Scientist: The target is ECU08_0985, a protein from Encephalitozoon, or possibly one domain of it. What is the site like?

Colleague: It is mostly loops, with a little helix, on a small cysteine-rich chain.

Scientist: Here is the target sequence: MHLHTKPRCGKISTDKAAMVCDRCSGKCYICTLDAGTSPTRVYICTSCFHSTYKDRCIVCGLKDPRNTAHCCRECRLLQKNHDRCPVVIQ

And here is the starting design, a helical minibinder of 93 residues: PLSPADREVLLDLIRRTRFFIRNAKEKELIREFLRNFREMNPFRFLRRVLRRLERVAARVFGNPGLSEEEALERVEEESDEILDEAIAELEAQ

In silico complex, binder last:
Amino acid sequence: MHLHTKPRCGKISTDKAAMVCDRCSGKCYICTLDAGTSPTRVYICTSCFHSTYKDRCIVCGLKDPRNTAHCCRECRLLQKNHDRCPVVIQ
Amino acid sequence: PLSPADREVLLDLIRRTRFFIRNAKEKELIREFLRNFREMNPFRFLRRVLRRLERVAARVFGNPGLSEEEALERVEEESDEILDEAIAELEAQ
């Protein structure tokens, strides 16, 4: 996987669950389609948990999300380094 | 004016948008993503950017004279220009 912009965080995801707001709930955090059956929970590194996405929806950035984030099966299969924090730094 | 935290989130969301466009490889998936992401997003700046991208996708993917591969390449190229402008605008603040 390559991006034209700066590299992703790349740190090991921890047990810190990524969160989403009510509007983004049930949707894949990557493609924004219905996460479907057998979605995977999304985790982030400690650094992003305390900084960029502290108390923010990982999909839209809205404050005070109440729901856990998920990745649909299709997006999960396309990604590499599933154990790495998905946040793009700088 | 955006807070530094809001700016960092917006930069991340713009980079994710570029990543999705380059890697989805399917016209309908790109169209649906841009619409959903715009509708779900509270940031006026990003909604404006995504609306511009939606217009590019509608025009290019709606052109029957382009193959799917040609259309995907054209959308990627034009969206890169829009996203580069957006990044530069955020970084200038």
């Amino acid at each position: 996987m390559h991006l034209h912009t700066k590299p992703r965080c790349g740190k090991i995801s921890t047990d810190k669950a990524a969160m989403v707001c009510d509007r983004c709930s049930g949707k894949c955090y990557i493609c924004t389609l219905d996460a479907g059956t057998s979605p995977t929970r999304v985790y982030i590194c400690t650094s992003c948990f305390h900084s960029t996405y502290k108390d923010r929806c990982i999909v839209c950035g809205l404050k005070d999300p109440r729901n856990t984030a998920h990745c649909c099966r299709e997006c999960r299969l396309l990604q590499k380094n599933h154990d790495r924090c998905p946040v793009v730094i700088q | 004016p955006l807070s530094p935290a809001d700016r960092e989130v917006l930069l991340d969301l713009i980079r994710r948008t570029r990543f999705f466009i380059r890697n989805a490889k399917e016209k309908e998936l790109i169209r649906e993503f841009l619409r959903n992401f715009r509708e779900m997003n509270p940031f006026r700046f990003l909604r404006r950017v995504l609306r511009r991208l939606e217009r590019v996708a509608a025009r290019v993917f709606g052109n029957p004279g382009l193959s799917e591969e040609e259309a995907l390449e054209r959308v990627e190229e034009e969206s890169d220009e829009i996203l580069d402008e957006a990044i530069a605008e955020l970084e200038a603040q």

Colleague: All the structures and binding effects here come from computer prediction, with no laboratory measurement behind them. The starting design has no reliable placement on the target.

Scientist: Each step edits the best design so far and is compared with it. What does glutamate 39 to tryptophan do, in the binder's second helix?

Colleague: Predicted affinity is lower. A large aromatic ring replaces an acid, but neither version docks convincingly, so contacts cannot explain the drop.

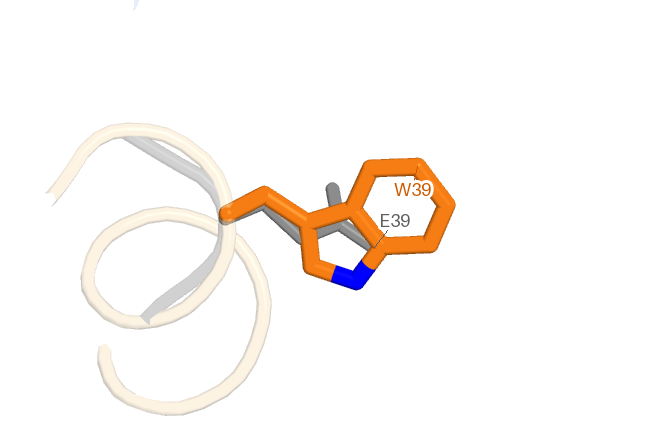
Glutamate 39 to tryptophan, overlaid on the new pose, with the old side chain gray and the new one orange; target residues are blue in close-ups, though none is near enough here. Here and below, any dashes link polar atoms that lie close in one sampled model; some don't hold up in repeat predictions, and the text doesn't count them.

Scientist: What about arginine 18 to tyrosine in the first helix, with asparagine 36 to alanine in the second?

Colleague: That variant is a poorer predicted binder. It gives up a positive charge and a polar amide and still has no dependable pose, leaving the cause open.

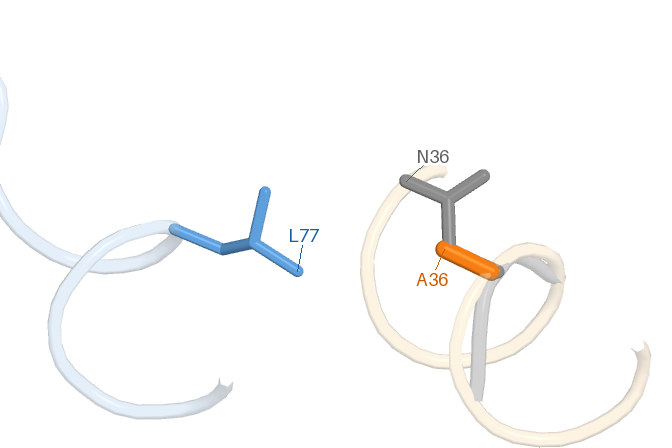
Asparagine 36 to alanine, overlaid on the new pose, with the target's Leu77.

Scientist: And valine 9 to isoleucine with phenylalanine 19 to tyrosine, both in the first helix?

Colleague: Predicted binding is stronger, and both edits carry forward. A defined pose now emerges. Ile9, one carbon larger than valine, rests against the target's Thr52, Tyr53 and Arg56. Tyr19 lies against the target's Thr5 and hydrogen-bonds to its backbone. Extra nonpolar surface and a new hydroxyl could each help, but their shares cannot be separated.

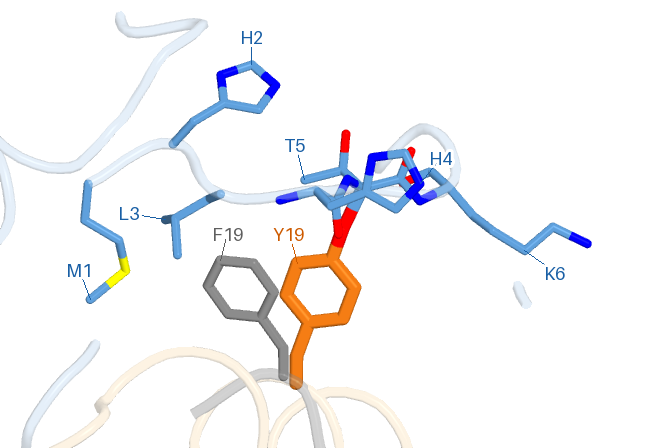
Phenylalanine 19 to tyrosine, with the target's Met1 through Lys6.

Scientist: How does the design take leucine 13 to glutamine, glutamate 26 to serine and leucine 29 to phenylalanine?

Colleague: Predicted affinity is much lower, and the pose becomes uncertain. Before the edits, Leu13 in the first helix rests on the target's Cys60, the loop residue Glu26 has no lasting contact, and Leu29 in the second helix grazes the target's Leu33. Any of the three could be responsible.

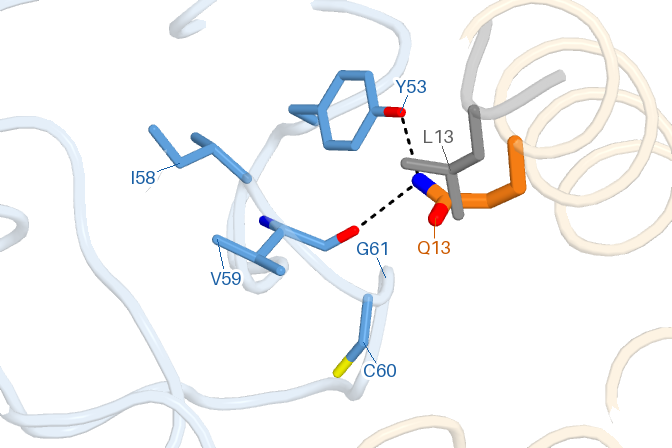
Leucine 13 to glutamine, with the target's Tyr53 and Ile58 through Gly61.

Scientist: What comes of glutamate 8 to glutamine with proline 42 to alanine?

Colleague: The pair is inferior by the score, with no clear docking. In the best design so far, Glu8 in the first helix hydrogen-bonds to the target's Thr52, and Pro42, in the loop after the second helix, sits against the target's Cys60 and Leu62. Losing either the charge or proline's rigid ring might matter.

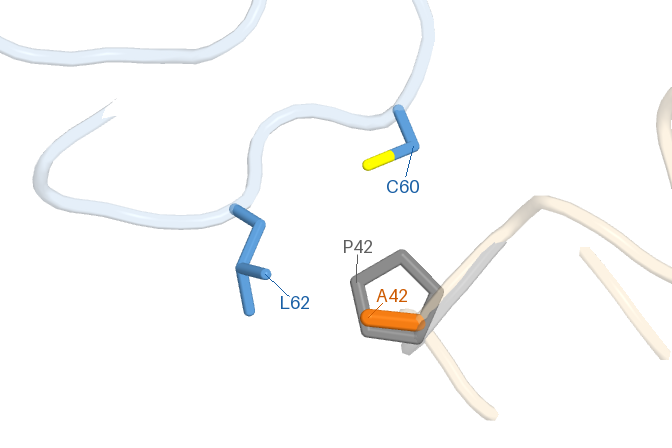
Proline 42 to alanine, with the target's Cys60 and Leu62.

Scientist: Suppose the only edit is methionine 40 to phenylalanine.

Colleague: Predicted binding is weaker. Met40, in the second helix, nestles among the target's Arg23, Cys24, Lys27 and Thr32, whereas the Phe40 variant cannot be placed reliably. Both side chains are nonpolar, so shape may be the issue: methionine can bend to fit where a rigid ring cannot.

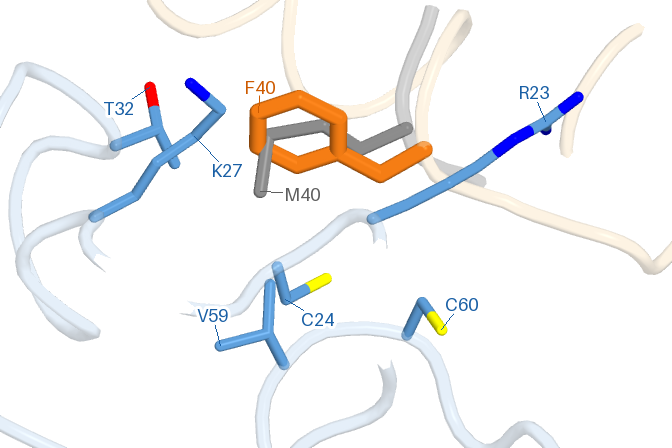
Methionine 40 to phenylalanine, with target residues including Arg23, Cys24, Lys27 and Thr32.

Scientist: And leucine 29 to phenylalanine, asparagine 41 to serine and proline 42 to alanine together?

Colleague: Predicted binding is greatly reduced, and the pose is lost. The binder's Leu29 and Asn41 only brush the target, at Leu33 and Cys60 respectively. Pro42 has the fuller contact, which makes its replacement a suspect, though Phe29 also appears in an earlier losing combination.

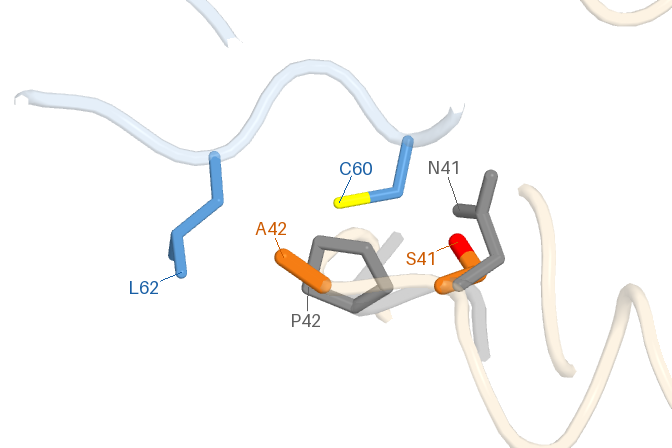
Proline 42 to alanine and asparagine 41 to serine, with the target's Cys60 and Leu62.

Scientist: What follows from glutamate 8 to alanine, phenylalanine 33 to leucine and phenylalanine 37 to glycine?

Colleague: The result is a far poorer predicted binder with no settled pose. Two rings disappear from the second helix: Phe33, which covers the target's Cys31 and Thr32, and Phe37, which meets its Val59. Alanine also cannot make Glu8's side-chain hydrogen bond. Lost packing is a plausible cause, and glycine may loosen the helix too.

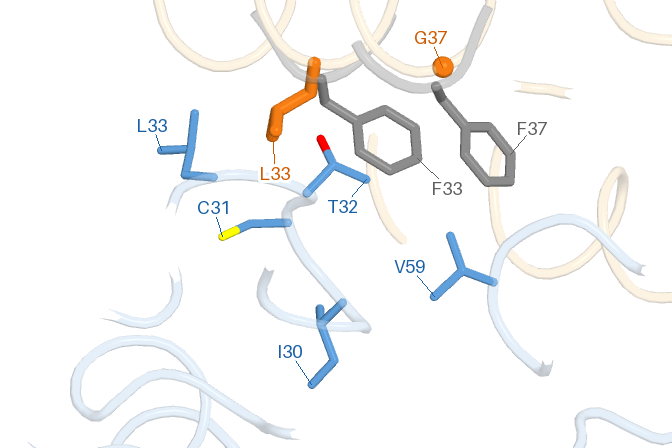
Phenylalanine 33 to leucine and phenylalanine 37 to glycine, overlaid on the earlier pose, with the target's Ile30 through Leu33 and Val59.

Scientist: Back in the first helix, how about aspartate 12 to valine with arginine 16 to isoleucine?

Colleague: Predicted affinity is sharply lower, and the placement is unreliable. Asp12 and Arg16 both hydrogen-bond to the target's Tyr53, and Arg16 also bonds to the backbone of its Ile58. Purely hydrocarbon side chains can do none of this, so the patch probably needs polar partners.

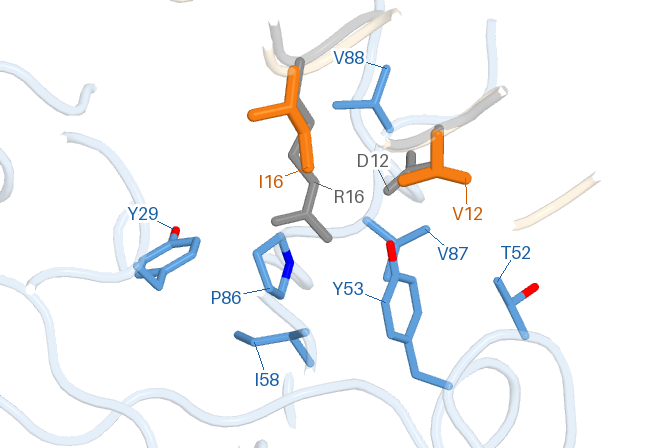
Arginine 16 to isoleucine and aspartate 12 to valine, overlaid on the earlier pose, with target residues including Tyr53, Ile58 and Val88.

Scientist: Take tyrosine 19 to valine, asparagine 41 to glutamine and phenylalanine 43 to leucine.

Colleague: That set is far inferior by the score and leaves the docking in doubt. Valine lacks the reach and hydroxyl that Tyr19 offers the target's Thr5. In the binder's loop, Phe43 loses the flat ring it lays on the target's Gly61, and Asn41, a marginal contact, grows longer. No single edit can be blamed.

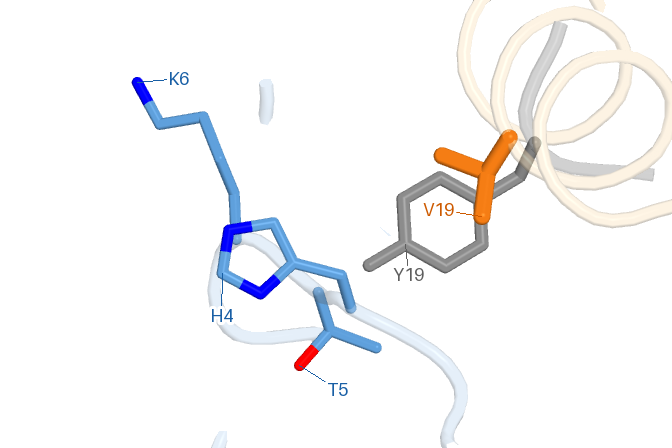
Tyrosine 19 to valine, overlaid on the earlier pose, with the target's His4, Thr5 and Lys6.

Scientist: What about leucine 13 to glutamine, asparagine 41 to serine and glutamate 70 to glutamine?

Colleague: Predicted binding is improved, making this the best design so far. Gln13 keeps leucine's contact with the target's Cys60 and adds hydrogen bonds to the backbone of Val59 and Cys60. Ser41 still only grazes Cys60, and position 70, in the fourth helix, makes no lasting contact either way. The binder's Asn36 also gains a hydrogen bond to the target's Thr32.

Gln13 is the likeliest contributor, since an amide suits exposed loop backbone, but it is not isolated. Both it and Ser41 appear in earlier losing sets, so a combination can hide an acceptable edit.

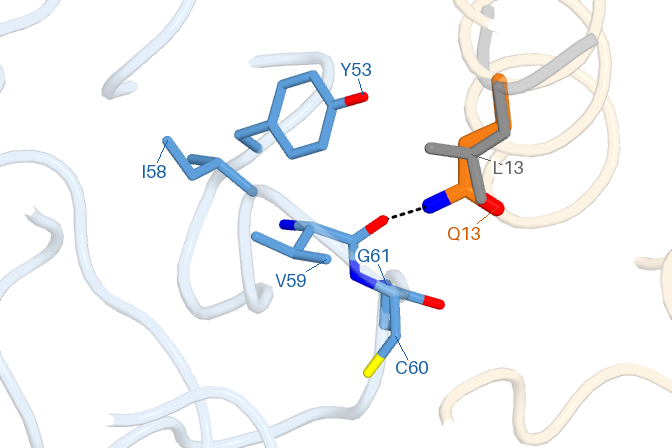
Leucine 13 to glutamine, with the target's Tyr53 and Ile58 through Gly61.

Scientist: From there, what do isoleucine 9 to valine, tyrosine 19 to asparagine and methionine 40 to glycine do?

Colleague: Predicted binding is much weaker, with no trustworthy pose. All three side chains shrink. Tyr19 has no steady contact at this stage, but Ile9 does, and Met40 spans the target's Arg23, Cys24, Lys27, Thr32 and Val59. Glycine would leave that space empty, which may account for part of the loss.

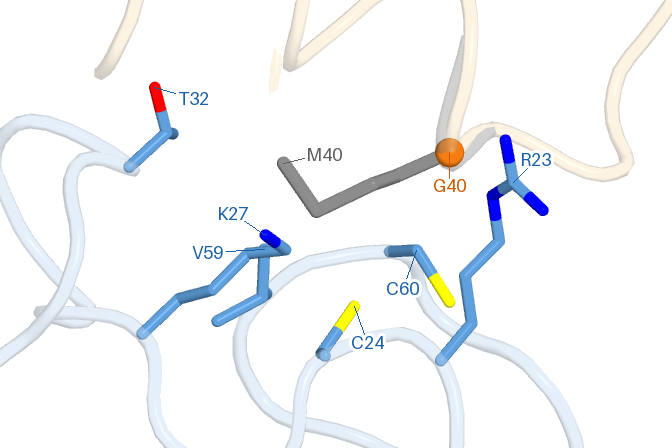
Methionine 40 to glycine, overlaid on the earlier pose, with target residues including Cys24, Lys27, Thr32 and Val59.

Scientist: And aspartate 12 to asparagine, leucine 29 to phenylalanine and phenylalanine 37 to tryptophan?

Colleague: Predicted affinity is far lower, and the binder no longer settles. Asp12 hydrogen-bonds to the target's Tyr53 and Val88 backbone, and asparagine swaps one accepting oxygen for a donor. The larger rings might crowd the target's Leu33 and Val59. Every variant with Phe29 has lost, though always with other edits.

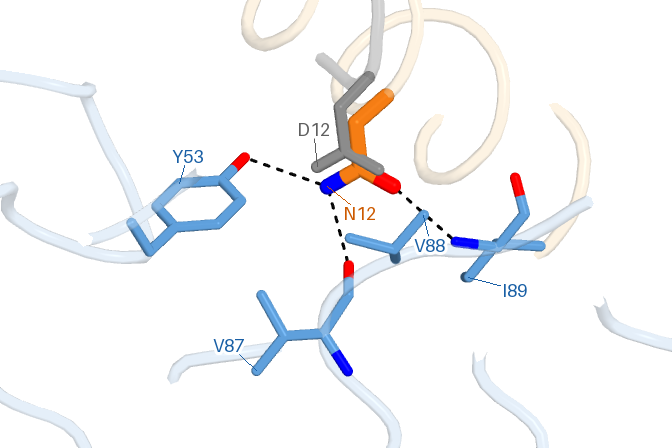
Aspartate 12 to asparagine, with the target's Tyr53, Val87, Val88 and Ile89.

Scientist: How does methionine 40 to glutamate fare alone?

Colleague: It makes a much poorer predicted binder, with no definite pose. The target's Arg23 and Lys27 might seem to invite an acid, but methionine also lies against its Cys24, Thr32 and Val59. Taken with the phenylalanine result, this suggests a spot that needs a side chain both flexible and nonpolar.

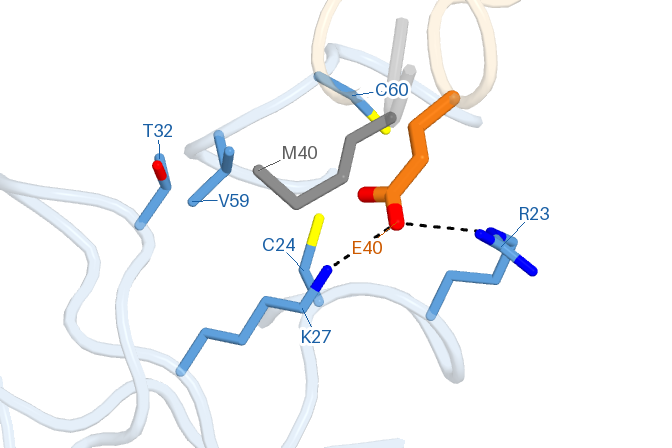
Methionine 40 to glutamate, with target residues including Arg23, Cys24, Lys27 and Val59.

Scientist: What of tyrosine 19 to isoleucine, phenylalanine 37 to serine and proline 42 to aspartate?

Colleague: Predicted binding is heavily reduced, and the docking is again unclear. Tyr19 has no firm contact to lose. The other two edits put polar groups where the binder meets the target's Val59, Cys60 and Leu62, probably a poor match for that nonpolar stretch.

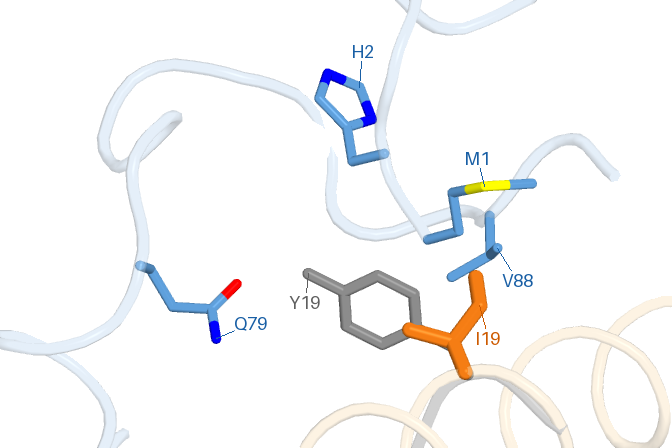
Tyrosine 19 to isoleucine, overlaid on the earlier pose, with the target's Met1, His2, Gln79 and Val88.

Scientist: And arginine 16 to histidine, by itself?

Colleague: Predicted affinity is much higher, and the edit carries forward. Arg16 hydrogen-bonds to the backbone of the target's Ile58. His16 instead fits against the target's Lys6 and Ile30, hydrogen-bonding to Lys6 and to the Ile30 backbone. A compact ring that can both donate and accept hydrogen bonds probably suits this spot, and it avoids a full positive charge near a lysine.

Elsewhere, the binder's Ile9, Asp12 and Tyr19 gain contacts with the target's Gly61, Val87 and Gln79 respectively, while Glu8 loses its bond to the target's Thr52.

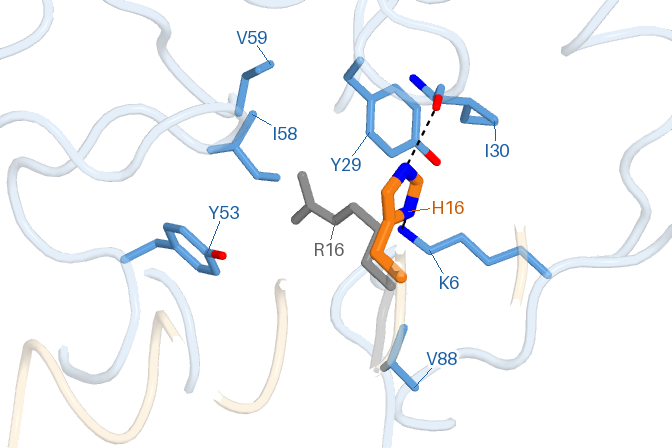
Arginine 16 to histidine, with target residues including Lys6, Ile30 and Ile58.

Scientist: What happens with aspartate 6 to serine, near the start of the first helix?

Colleague: Predicted binding is far weaker. Asp6 forms a salt bridge with the target's Arg56, which the short, neutral serine hardly reaches. The binder's Ile9 also loses touch with the target's Gly61, so the charge pair seems to hold this end of the helix in place.

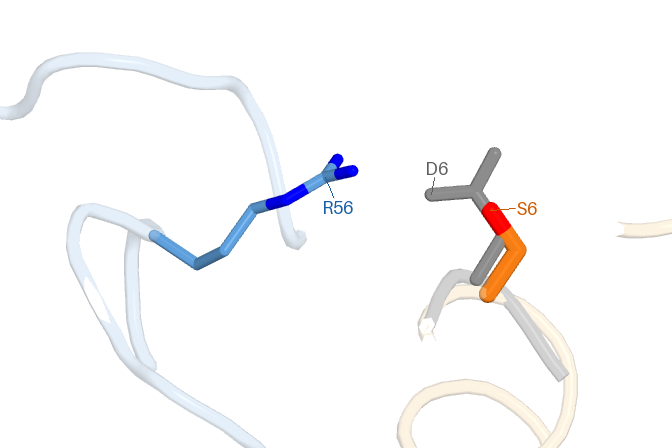
Aspartate 6 to serine, with the target's Arg56.

Scientist: Consider histidine 16 to arginine with proline 42 to alanine.

Colleague: By the score, that is greatly inferior. Arg16 returns to the target's Ile58, giving up Lys6 and Ile30. Ala42 only skims the target's Cys60 and misses its Leu62, and the binder's Tyr19 loses its bond to the target's Gln79. Both edits probably contribute.

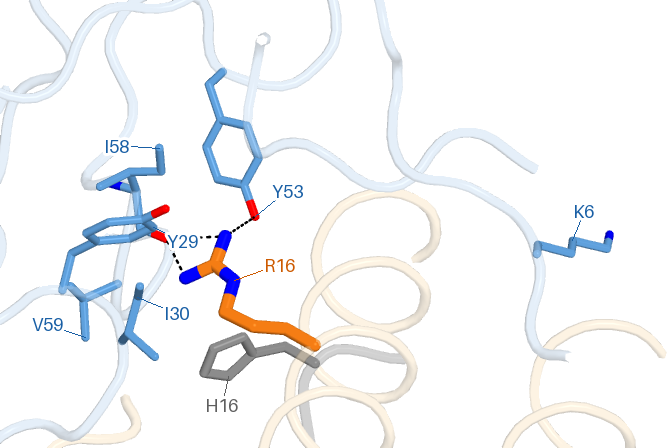
Histidine 16 to arginine, with target residues including Lys6, Ile30 and Ile58.

Scientist: And histidine 16 to arginine with glutamate 32 to lysine, in the second helix?

Colleague: Predicted affinity is lower. Lys32 leans on the target's Leu33 just as glutamate does, and the binder's Asn36 gains a bond to the backbone of the target's Thr32. But Arg16 trades histidine's hydrogen bonds for simple contact with the target's Val88, while the binder's Asp12 and Arg15 lose their packing against Val87 and Val88. Giving up histidine is the likelier cause.

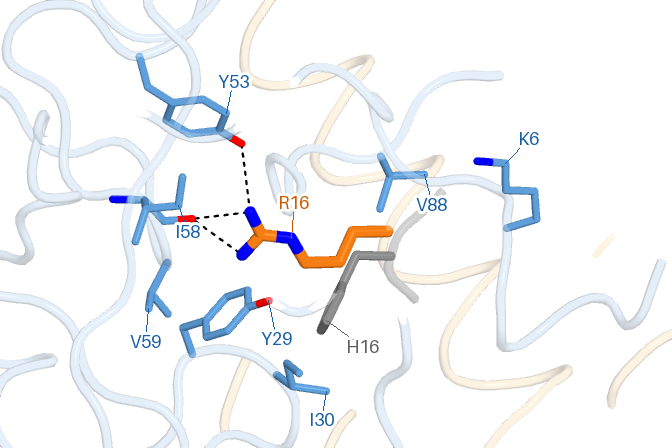
Histidine 16 to arginine, with target residues including Lys6, Ile30 and Val88.

Scientist: Which design is best overall?

Colleague: The one from the step that introduces His16, which also carries Ile9, Gln13, Tyr19, Ser41 and Gln70. Its predicted binding is far stronger than that of the start, and its modelled interface is confident.

Its sequence is: PLSPADREILLDQIRHTRYFIRNAKEKELIREFLRNFREMSPFRFLRRVLRRLERVAARVFGNPGLSEEQALERVEEESDEILDEAIAELEAQ

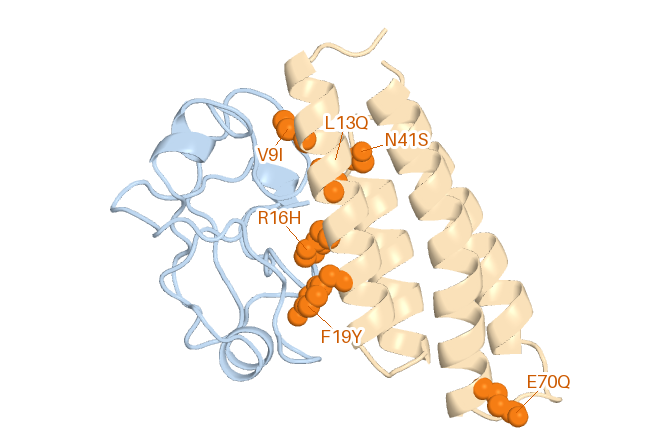
The final complex, with the target pale blue, the binder pale orange and side chains that differ from the start as orange spheres.

Scientist: So what does this target want from a binder?

Colleague: The predictions favor a first helix that offers well-placed polar groups. Single edits give the clearest support to His16, against the target's Lys6 and Ile30, and Asp6, opposite its Arg56. With less direct evidence, they favor Asp12 bonding to the target's Tyr53 and Val88, Gln13 bonding to its Val59 and Cys60 backbone, Ile9 packed beside its Tyr53, and Tyr19 lying along its N-terminal loop.

From the second helix and following loop they favor mainly nonpolar packing. Flexible Met40 is the best supported, with Phe33, Phe37, Pro42 and Phe43 covering the target's Cys31, Thr32 and Val59 through Leu62.

They argue against a rigid ring or an acid at binder position 40, arginine at 16 and losing the charge at 6. Shrinking the nonpolar contacts, making them polar or putting phenylalanine at 29 also looks unfavorable, though that evidence comes only from combined edits.